# Fitting a minibinder to an Albula interleukin

How does a small protein grip a surface where charged, aromatic and aliphatic side chains sit side by side? Covering nonpolar groups pays, but burying a charge without a partner costs energy. That is the problem posed by this site on an interleukin from Albula.

Target sequence, possibly a single domain: MSEGRRTKTSSCRLSAALSLLYLVVMPTVGAGGPIMCSHDLIGFVQYIMGKDKDMNSIEERLYTPEITDFEKCPYSTLNCFTKEMKVLMYHSTVEGIKEISKGLDLIPKQEDSVHCPQCEVHREKPVMAFLQTLEQIMQRMNAQSCR

Starting binder, 94 residues: QFSKEFLEKAQQVKDLADGQNPTRQKALIKIGREDPDLRYLAIEYAKIMLEIHKGRLAKETNPEYREAYKKVIRNREYLIAKLEEIDKEAKAKQ

Backbone model:
Amino acid sequence: MSEGRRTKTSSCRLSAALSLLYLVVMPTVGAGGPIMCSHDLIGFVQYIMGKDKDMNSIEERLYTPEITDFEKCPYSTLNCFTKEMKVLMYHSTVEGIKEISKGLDLIPKQEDSVHCPQCEVHREKPVMAFLQTLEQIMQRMNAQSCR
Amino acid sequence: QFSKEFLEKAQQVKDLADGQNPTRQKALIKIGREDPDLRYLAIEYAKIMLEIHKGRLAKETNPEYREAYKKVIRNREYLIAKLEEIDKEAKAKQ
């Protein structure tokens, strides 16, 4: 057991690297399919935007694509909001945030063209501005998909 | 196979690090100082992501995107160095 533990420690370190590589490299694939309609998701976004004091007290700034980025690169843009929502969830326990994160995780993950930028190229904005843009995108998605 | 607890720690690191900026660096350094498993995972994740971003930079032609990727690379290099310094200090106390 002791000798196996030392050997397993080296193998576990290699296996940990492989597991992290798997998590990083493998796409997080949703159910697959078109961008979905979700009235519940936009309701949660609007609800937490109404928590002005709580949202404005958060010092973290979030990469915030613009509505024009969504028009050109919808999947990269949604993926960026999904990632940044996880950061917000780490820094705030306001009710509704977890529901938004869960809803964003369900949006199908597809790749846009190779011309779409990574999340880090977008301006970092206060949480309220981030949520306002997310609301605009959700409104656009619902107008396109809820028909 | 990894324990359920260790895999949950790996997911926590991924969630914090999957879009590198100074706020996330502070959070990663904080948890890496407190938990040697999270420190190890944060270092390994950052090394993997560093190589991925170097590859993206090598293919990117847009000057603004290139500058953003350079910033991310510098930030990940700083994070790795800081966490490795913490790891060395922790091992020296053993």
């Amino acid at each position: 057991m002791s000798e196996g533990r030392r050997t397993k420690t080296s193998s576990c370190r290699l296996s940990a690297a492989l597991s992290l590589l798997y998590l990083v490299v493998m796409p997080t694939v949703g159910a697959g399919g078109p961008i979905m309609c979700s009235h519940d998701l936009i309701g949660f976004v609007q609800y937490i935007m109404g928590k002005d004091k709580d949202m404005n007290s958060i010092e973290e700034r979030l990469y915030t694509p613009e509505i024009t980025d969504f028009e050109k690169c919808p999947y990269s843009t949604l993926n960026c909001f999904t990632k940044e929502m996880k950061v917000l969830m780490y820094h705030s326990t306001v009710e509704g945030i977890k529901e938004i994160s869960k809803g964003l995780d369900l949006i199908p993950k597809q790749e846009d063209s190779v011309h779409c930028p990574q999340c880090e190229v977008h301006r970092e904005k206060p949480v309220m501005a981030f949520l306002q843009t997310l609301e605009q995108i959700m409104q656009r998605m619902n107008a396109q998909s809820c028909r | 196979q990894f324990s359920k607890e260790f895999l949950e720690k790996a997911q926590q690191v991924k969630d914090l690090a999957d879009g590198q900026n100074p706020t996330r660096q502070k959070a990663l350094i904080k948890i890496g100082r407190e938990d040697p498993d999270l420190r190890y995972l944060a270092i390994e994740y950052a090394k993997i992501m560093l190589e991925i971003h170097k590859g993206r930079l090598a293919k990117e032609t847009n000057p603004e995107y290139r500058e953003a990727y350079k910033k991310v690379i510098r930030n990940r290099e700083y994070l790795i160095a800081k966490l490795e310094e913490i790891d060395k200090e922790a091992k020296a106390k053993q």

Every structure here is a model, and each verdict on binding comes from computation rather than measurement. Each variant is compared with the working design, the best so far. Residues belong to the binder unless marked as the target's.

## 1. N21Q, V72A and R76F

Loop residue N21 rests against target Y63 and E124, while in helix 4, V72 meets target E120 and R76 grazes it. What happens when all three change?

Prediction: The set is predicted to be tolerated, and the working design stays. Q21 contacts target E60 and Y63 and hydrogen-bonds to target R61's backbone, perhaps offsetting the contact that fades at 72 and 76.

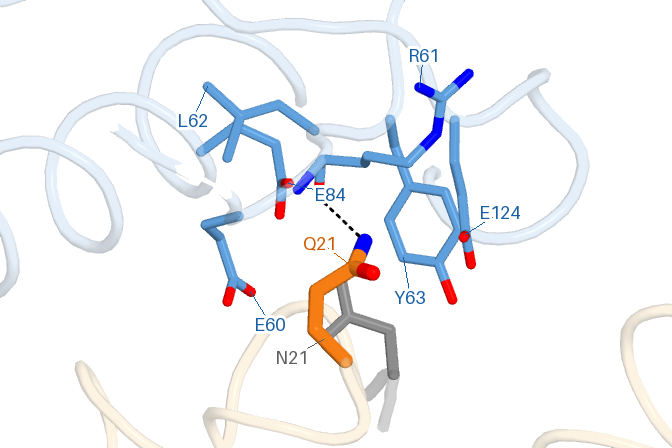
N21Q near target E60, R61, Y63 and E124, with the old side chain gray, the new orange and target residues blue. The close-ups each come from a single predicted structure, whose polar contacts are dashed; the text follows the consensus of the predictions, so the two can differ.

## 2. I48M and A68G

I48 in helix 3 touches target L20, L21 and V24; A68 in helix 4 touches target V121. How do more flexible residues fare here?

Prediction: The pair is expected to hurt, and no reliable pose emerges. Glycine may loosen the helix, or methionine fit less snugly.

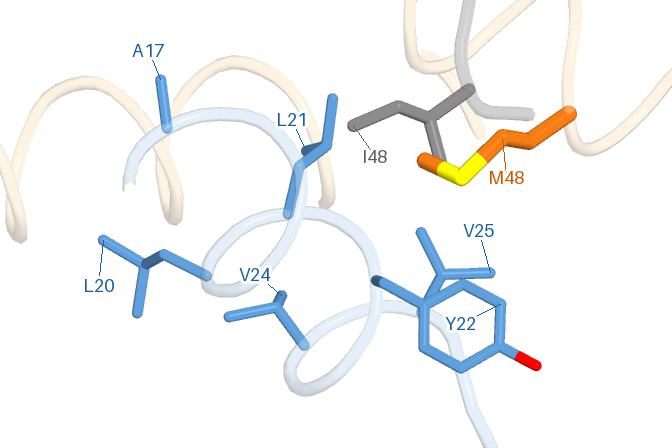
I48M beside target L20, L21 and V24.

## 3. V72I

V72 lies against target E120. What does one extra carbon do?

Prediction: It is computed to be strongly unfavorable, leaving no trustworthy pose. A bulkier branched residue may crowd this spot, though no modelled contact confirms that.

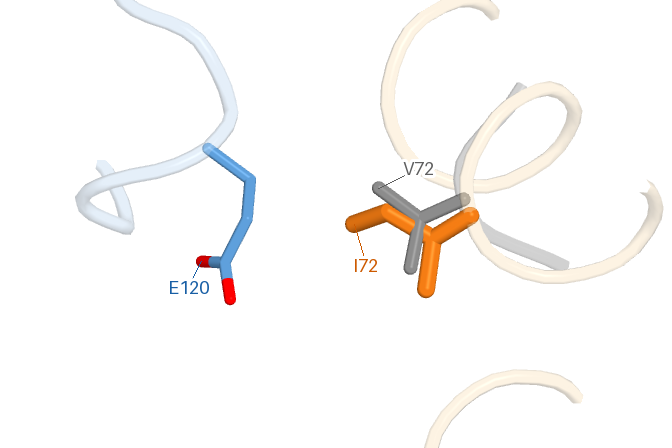
V72I beside target E120.

## 4. D15N, N21H and Y65S

D15 in helix 1 touches target K86, N21 meets target Y63 and E124, and Y65 in helix 4 covers target P117 and V121. How does this combination fare?

Prediction: It is predicted to be damaging, and the binder's placement becomes uncertain. Losing the ring at 65 is a plausible cause, but is not tested alone.

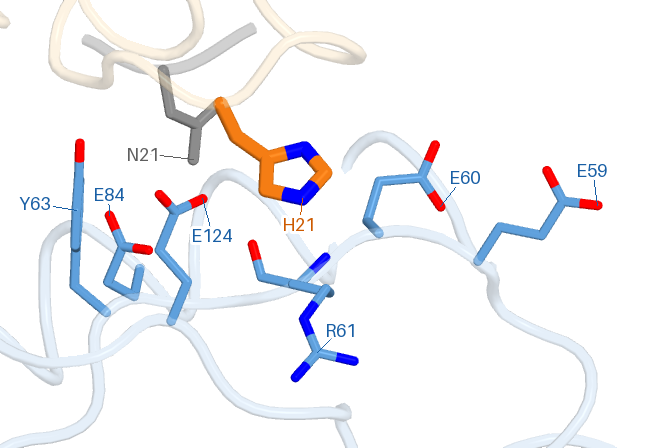
N21H, laid onto the earlier pose, near target E60, Y63 and E124.

## 5. Y65F and Y69L

Both helix 4 tyrosines touch target V121; Y69 also lies against target Q118 and hydrogen-bonds to its backbone. What follows from making both nonpolar?

Prediction: Expect this to hurt badly; no dependable pose is found. Neither replacement has a hydroxyl and leucine lacks the ring, so polar anchoring or shape may be lost.

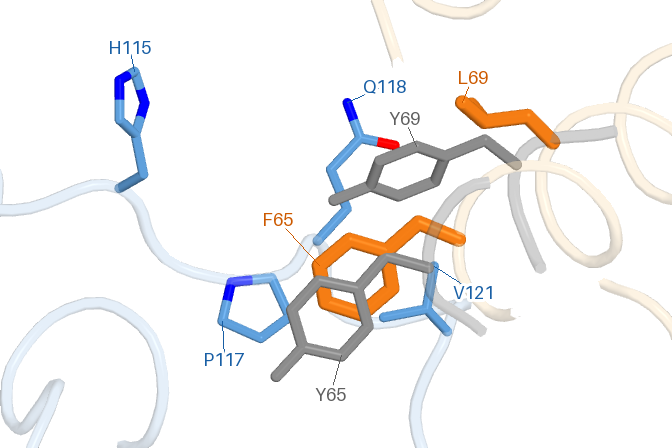
Y65F and Y69L near target P117, Q118 and V121.

## 6. D15N, I31L and E44D

D15 contacts target K86, while I31 in helix 2 and E44 in helix 3 only brush target Y90 and A17, respectively. What do these conservative mutations do?

Prediction: They are computed to be neutral, so the working design stands. The pose shifts: N15 meets target V87, D18 hydrogen-bonds to target Y63, and F2 loses its contacts. D15N alone therefore seems unlikely to explain variant 4.

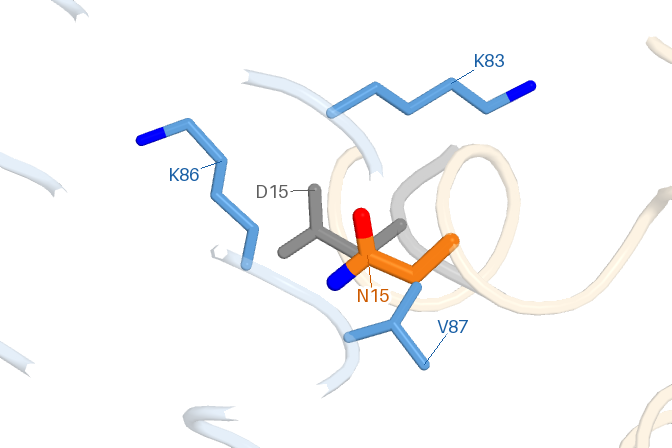
D15N near target K83, K86 and V87, with the old binder laid onto the new pose.

## 7. D18R and R56Y

D18 in helix 1 touches target K83, and R56 in helix 3 hydrogen-bonds to target Q118. What if one reverses its charge and the other becomes aromatic?

Prediction: The pair is predicted to be advantageous and enters the working design. Y56 rests on target Q118 without the hydrogen bond, and R18 sits near the like charge of target K83. The benefit may lie in new hydrogen bonds elsewhere: G19's backbone to target E120, N21 to target E60, and binder E60 to target H115.

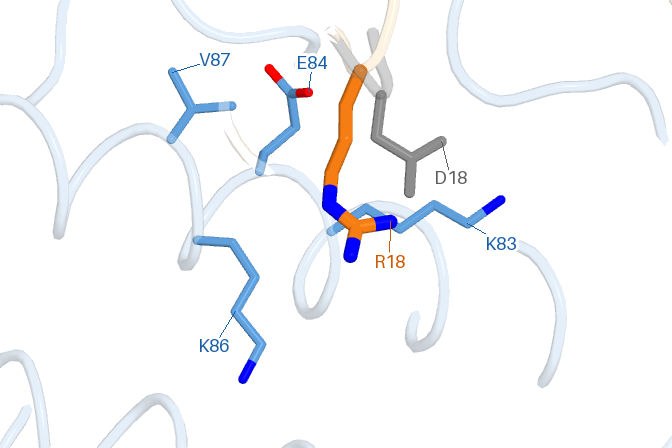
D18R near target K83, E84 and K86, with the old binder laid onto the new pose.

## 8. A27S

A27 in helix 2 has no lasting contact with the target. What does adding a hydroxyl do?

Prediction: A27S is expected to help and is carried forward. Serine hydrogen-bonds to target E60, and D15 to target Y90, although the new bonds from G19 and N21 disappear. A small donor plausibly suits the nearby carboxylate.

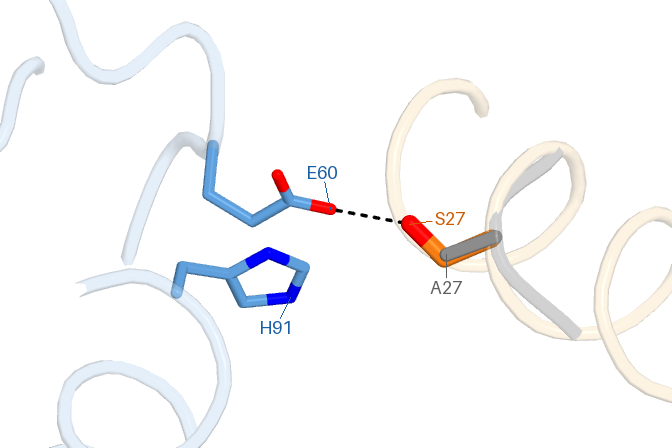
A27S near target E60 and H91, with the old binder laid onto the new pose.

## 9. R18M and S27E

R18 lies against target K83, and S27 bonds to target E60. How do an uncharged 18 and an acidic 27 compare?

Prediction: The computed effect is unfavorable. The pose shifts, with M18 still on target K83 and E27 bonding to target Y90 instead. Repulsion from target E60 may outweigh any relief near the lysine.

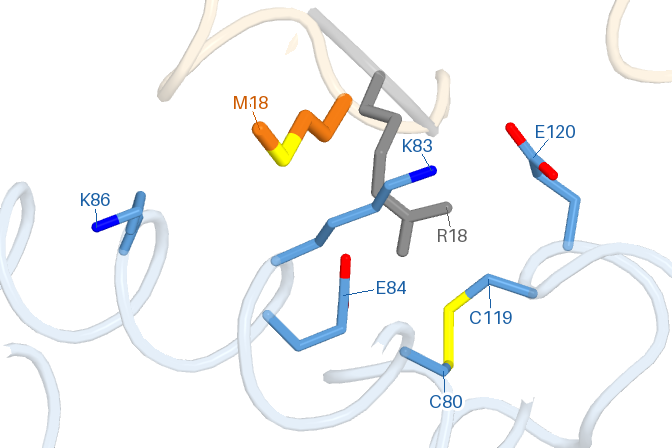
R18M near target K83, E84 and E120.

## 10. K14V, A68I and V72K

K14 in helix 1 now touches target V24 and V25 and bonds to the former's backbone. A68 meets target V121, and V72 target E120. What does this trio change?

Prediction: It is predicted to be damaging. V14 loses the hydrogen bond, while I68 still touches target V121. K72 bonds to target Y63 and forms a salt bridge with target E124, but K71 loses its own, so the bridge may merely change hands.

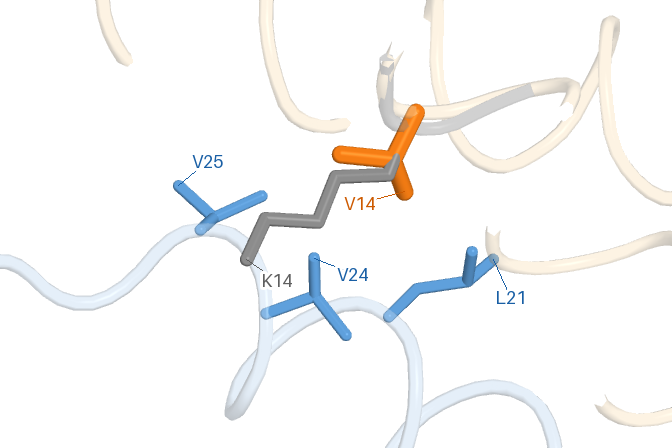
K14V near target L21, V24 and V25.

## 11. R24N and S27R

R24 in helix 2 pairs with target E84, bonds to target R61's backbone and touches target V87; S27 bonds to target E60. What happens if the arginine moves along the helix?

Prediction: The move is expected to hurt severely. R27 forms a salt bridge with target E60, but N24 hardly reaches the target. The new bridge apparently cannot replace R24's network.

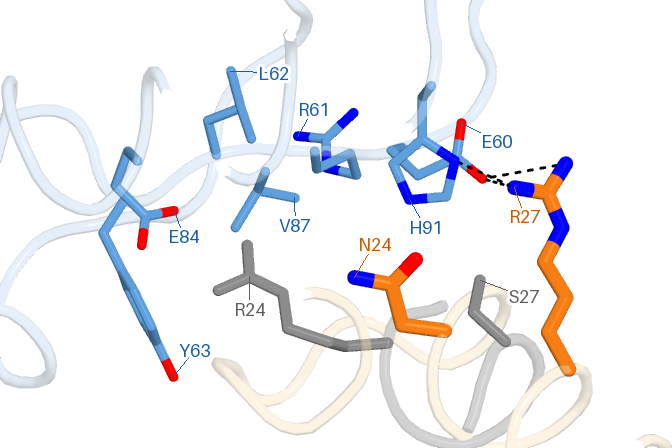
R24N and S27R near target E60, R61, E84, V87 and H91.

## 12. R24V, E44I and D87Q

R24 holds that same network, E44 now touches target L18, and D87 in helix 4 has no stable partner. What does removing these charges do?

Prediction: The result is computed to be highly unfavorable. V24 only skims target H91, and I44 and Q87 make no lasting contact. Two large setbacks share the loss of R24, suggesting that its reach and charge matter.

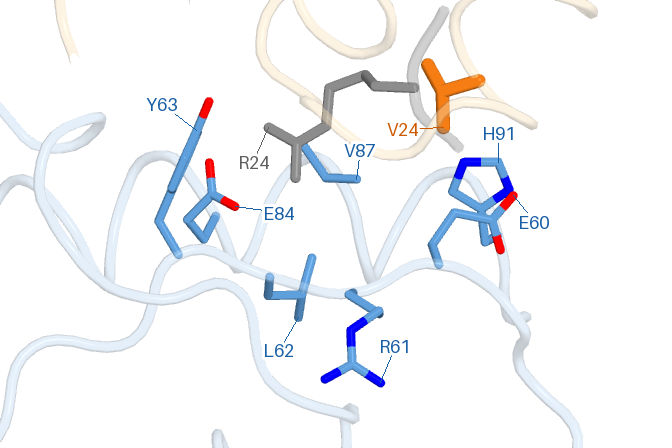
R24V near target R61, E84, V87 and H91.

## 13. L7I and E60L

L7 in helix 1 touches target L20, and the binder's loop residue E60 hydrogen-bonds to target H115. How do isoleucine and leucine serve here?

Prediction: Together they are predicted to be very damaging. I7 scarcely reaches target L20, L60 has no steady partner, and Y69 loses its bond to target Q118. Weakened anchoring around that target loop may contribute.

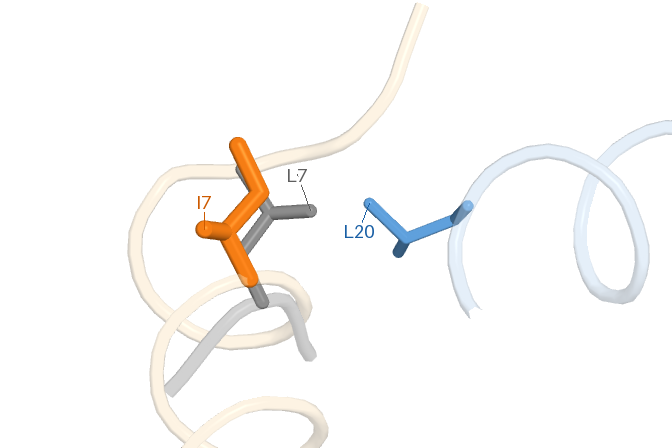
L7I beside target L20.

## 14. L41F and A92E

L41 in helix 3 grazes target A17 and L21, and A92 in helix 4 makes no steady contact. What do a ring and a charge bring?

Prediction: They are expected to help, and both join the working design. Neither holds onto the target. N21 regains its bond to target E60 while D15 leaves target Y90, an exchange that does not clearly explain the gain.

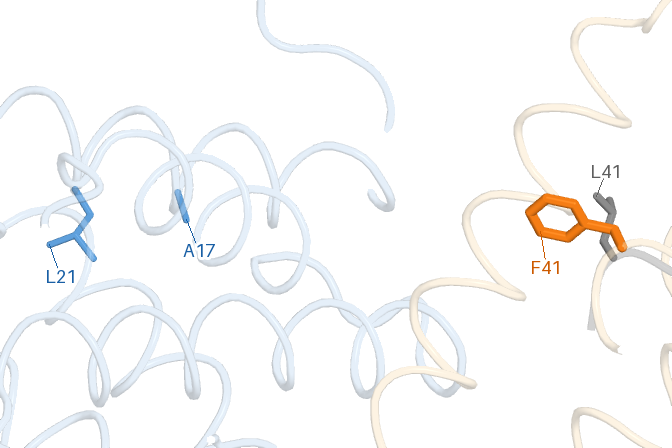
L41F near target A17 and L21.

## 15. Q25S, P36A and Y45Q

Q25 in helix 2 and P36 and Y45 in helix 3 currently lack stable target contacts. What comes of replacing them?

Prediction: The trio is computed to be favorable and is kept. The new residues also lack steady contacts, but S27 and I31 now settle against target Y90, suggesting an indirect adjustment of helix 2.

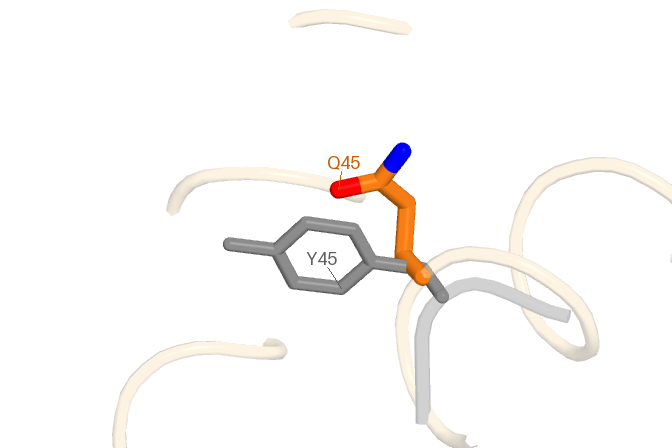
Y45Q, with no target residue close enough to be drawn.

## 16. Q12E and D15H

In helix 1, Q12 touches target Y90 and D15 touches target K86. What happens when the acid changes places?

Prediction: The change is predicted to be tolerated, with no clear gain, and is not adopted. E12 and H15 keep the same partners, suggesting some latitude in charge here.

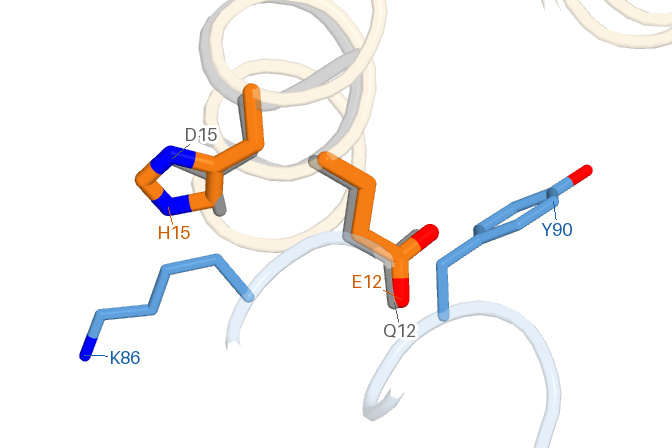
D15H and Q12E beside target K86 and Y90.

## What this target wants

The best design is variant 15, predicted to bind far better than the start, with a confidently modelled interface. It carries D18R, Q25S, A27S, P36A, L41F, Y45Q, R56Y and A92E.

Its sequence: QFSKEFLEKAQQVKDLARGQNPTRSKSLIKIGREDADLRYFAIEQAKIMLEIHKGYLAKETNPEYREAYKKVIRNREYLIAKLEEIDKEAKEKQ

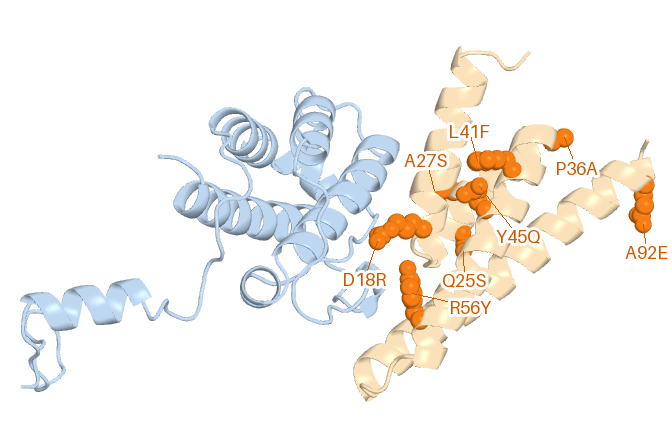
The final complex, target pale blue and binder pale orange, with side chains that differ from the start as orange spheres.

The predictions favor positive partners for the target's acids: R24 for target E60 and E84, R18 for target E120, and K71 for target E124. Polar N21 and H53 add hydrogen bonds to these acids. Position 27 does best with serine, which ends up against target Y90 alongside Q12, L16 and I31.

They also favor tyrosines at 56, 65 and 69 over target P117, Q118 and V121, with compact A68 and V72 nearby. Positions 12 and 15 appear more forgiving.

The clearest single mutation to avoid is V72I. With less certainty, since these changes come in groups, the predictions argue against shortening R24, charging position 27, replacing Y65 or Y69, resizing A68, and pairing L7I with the loss of binder E60.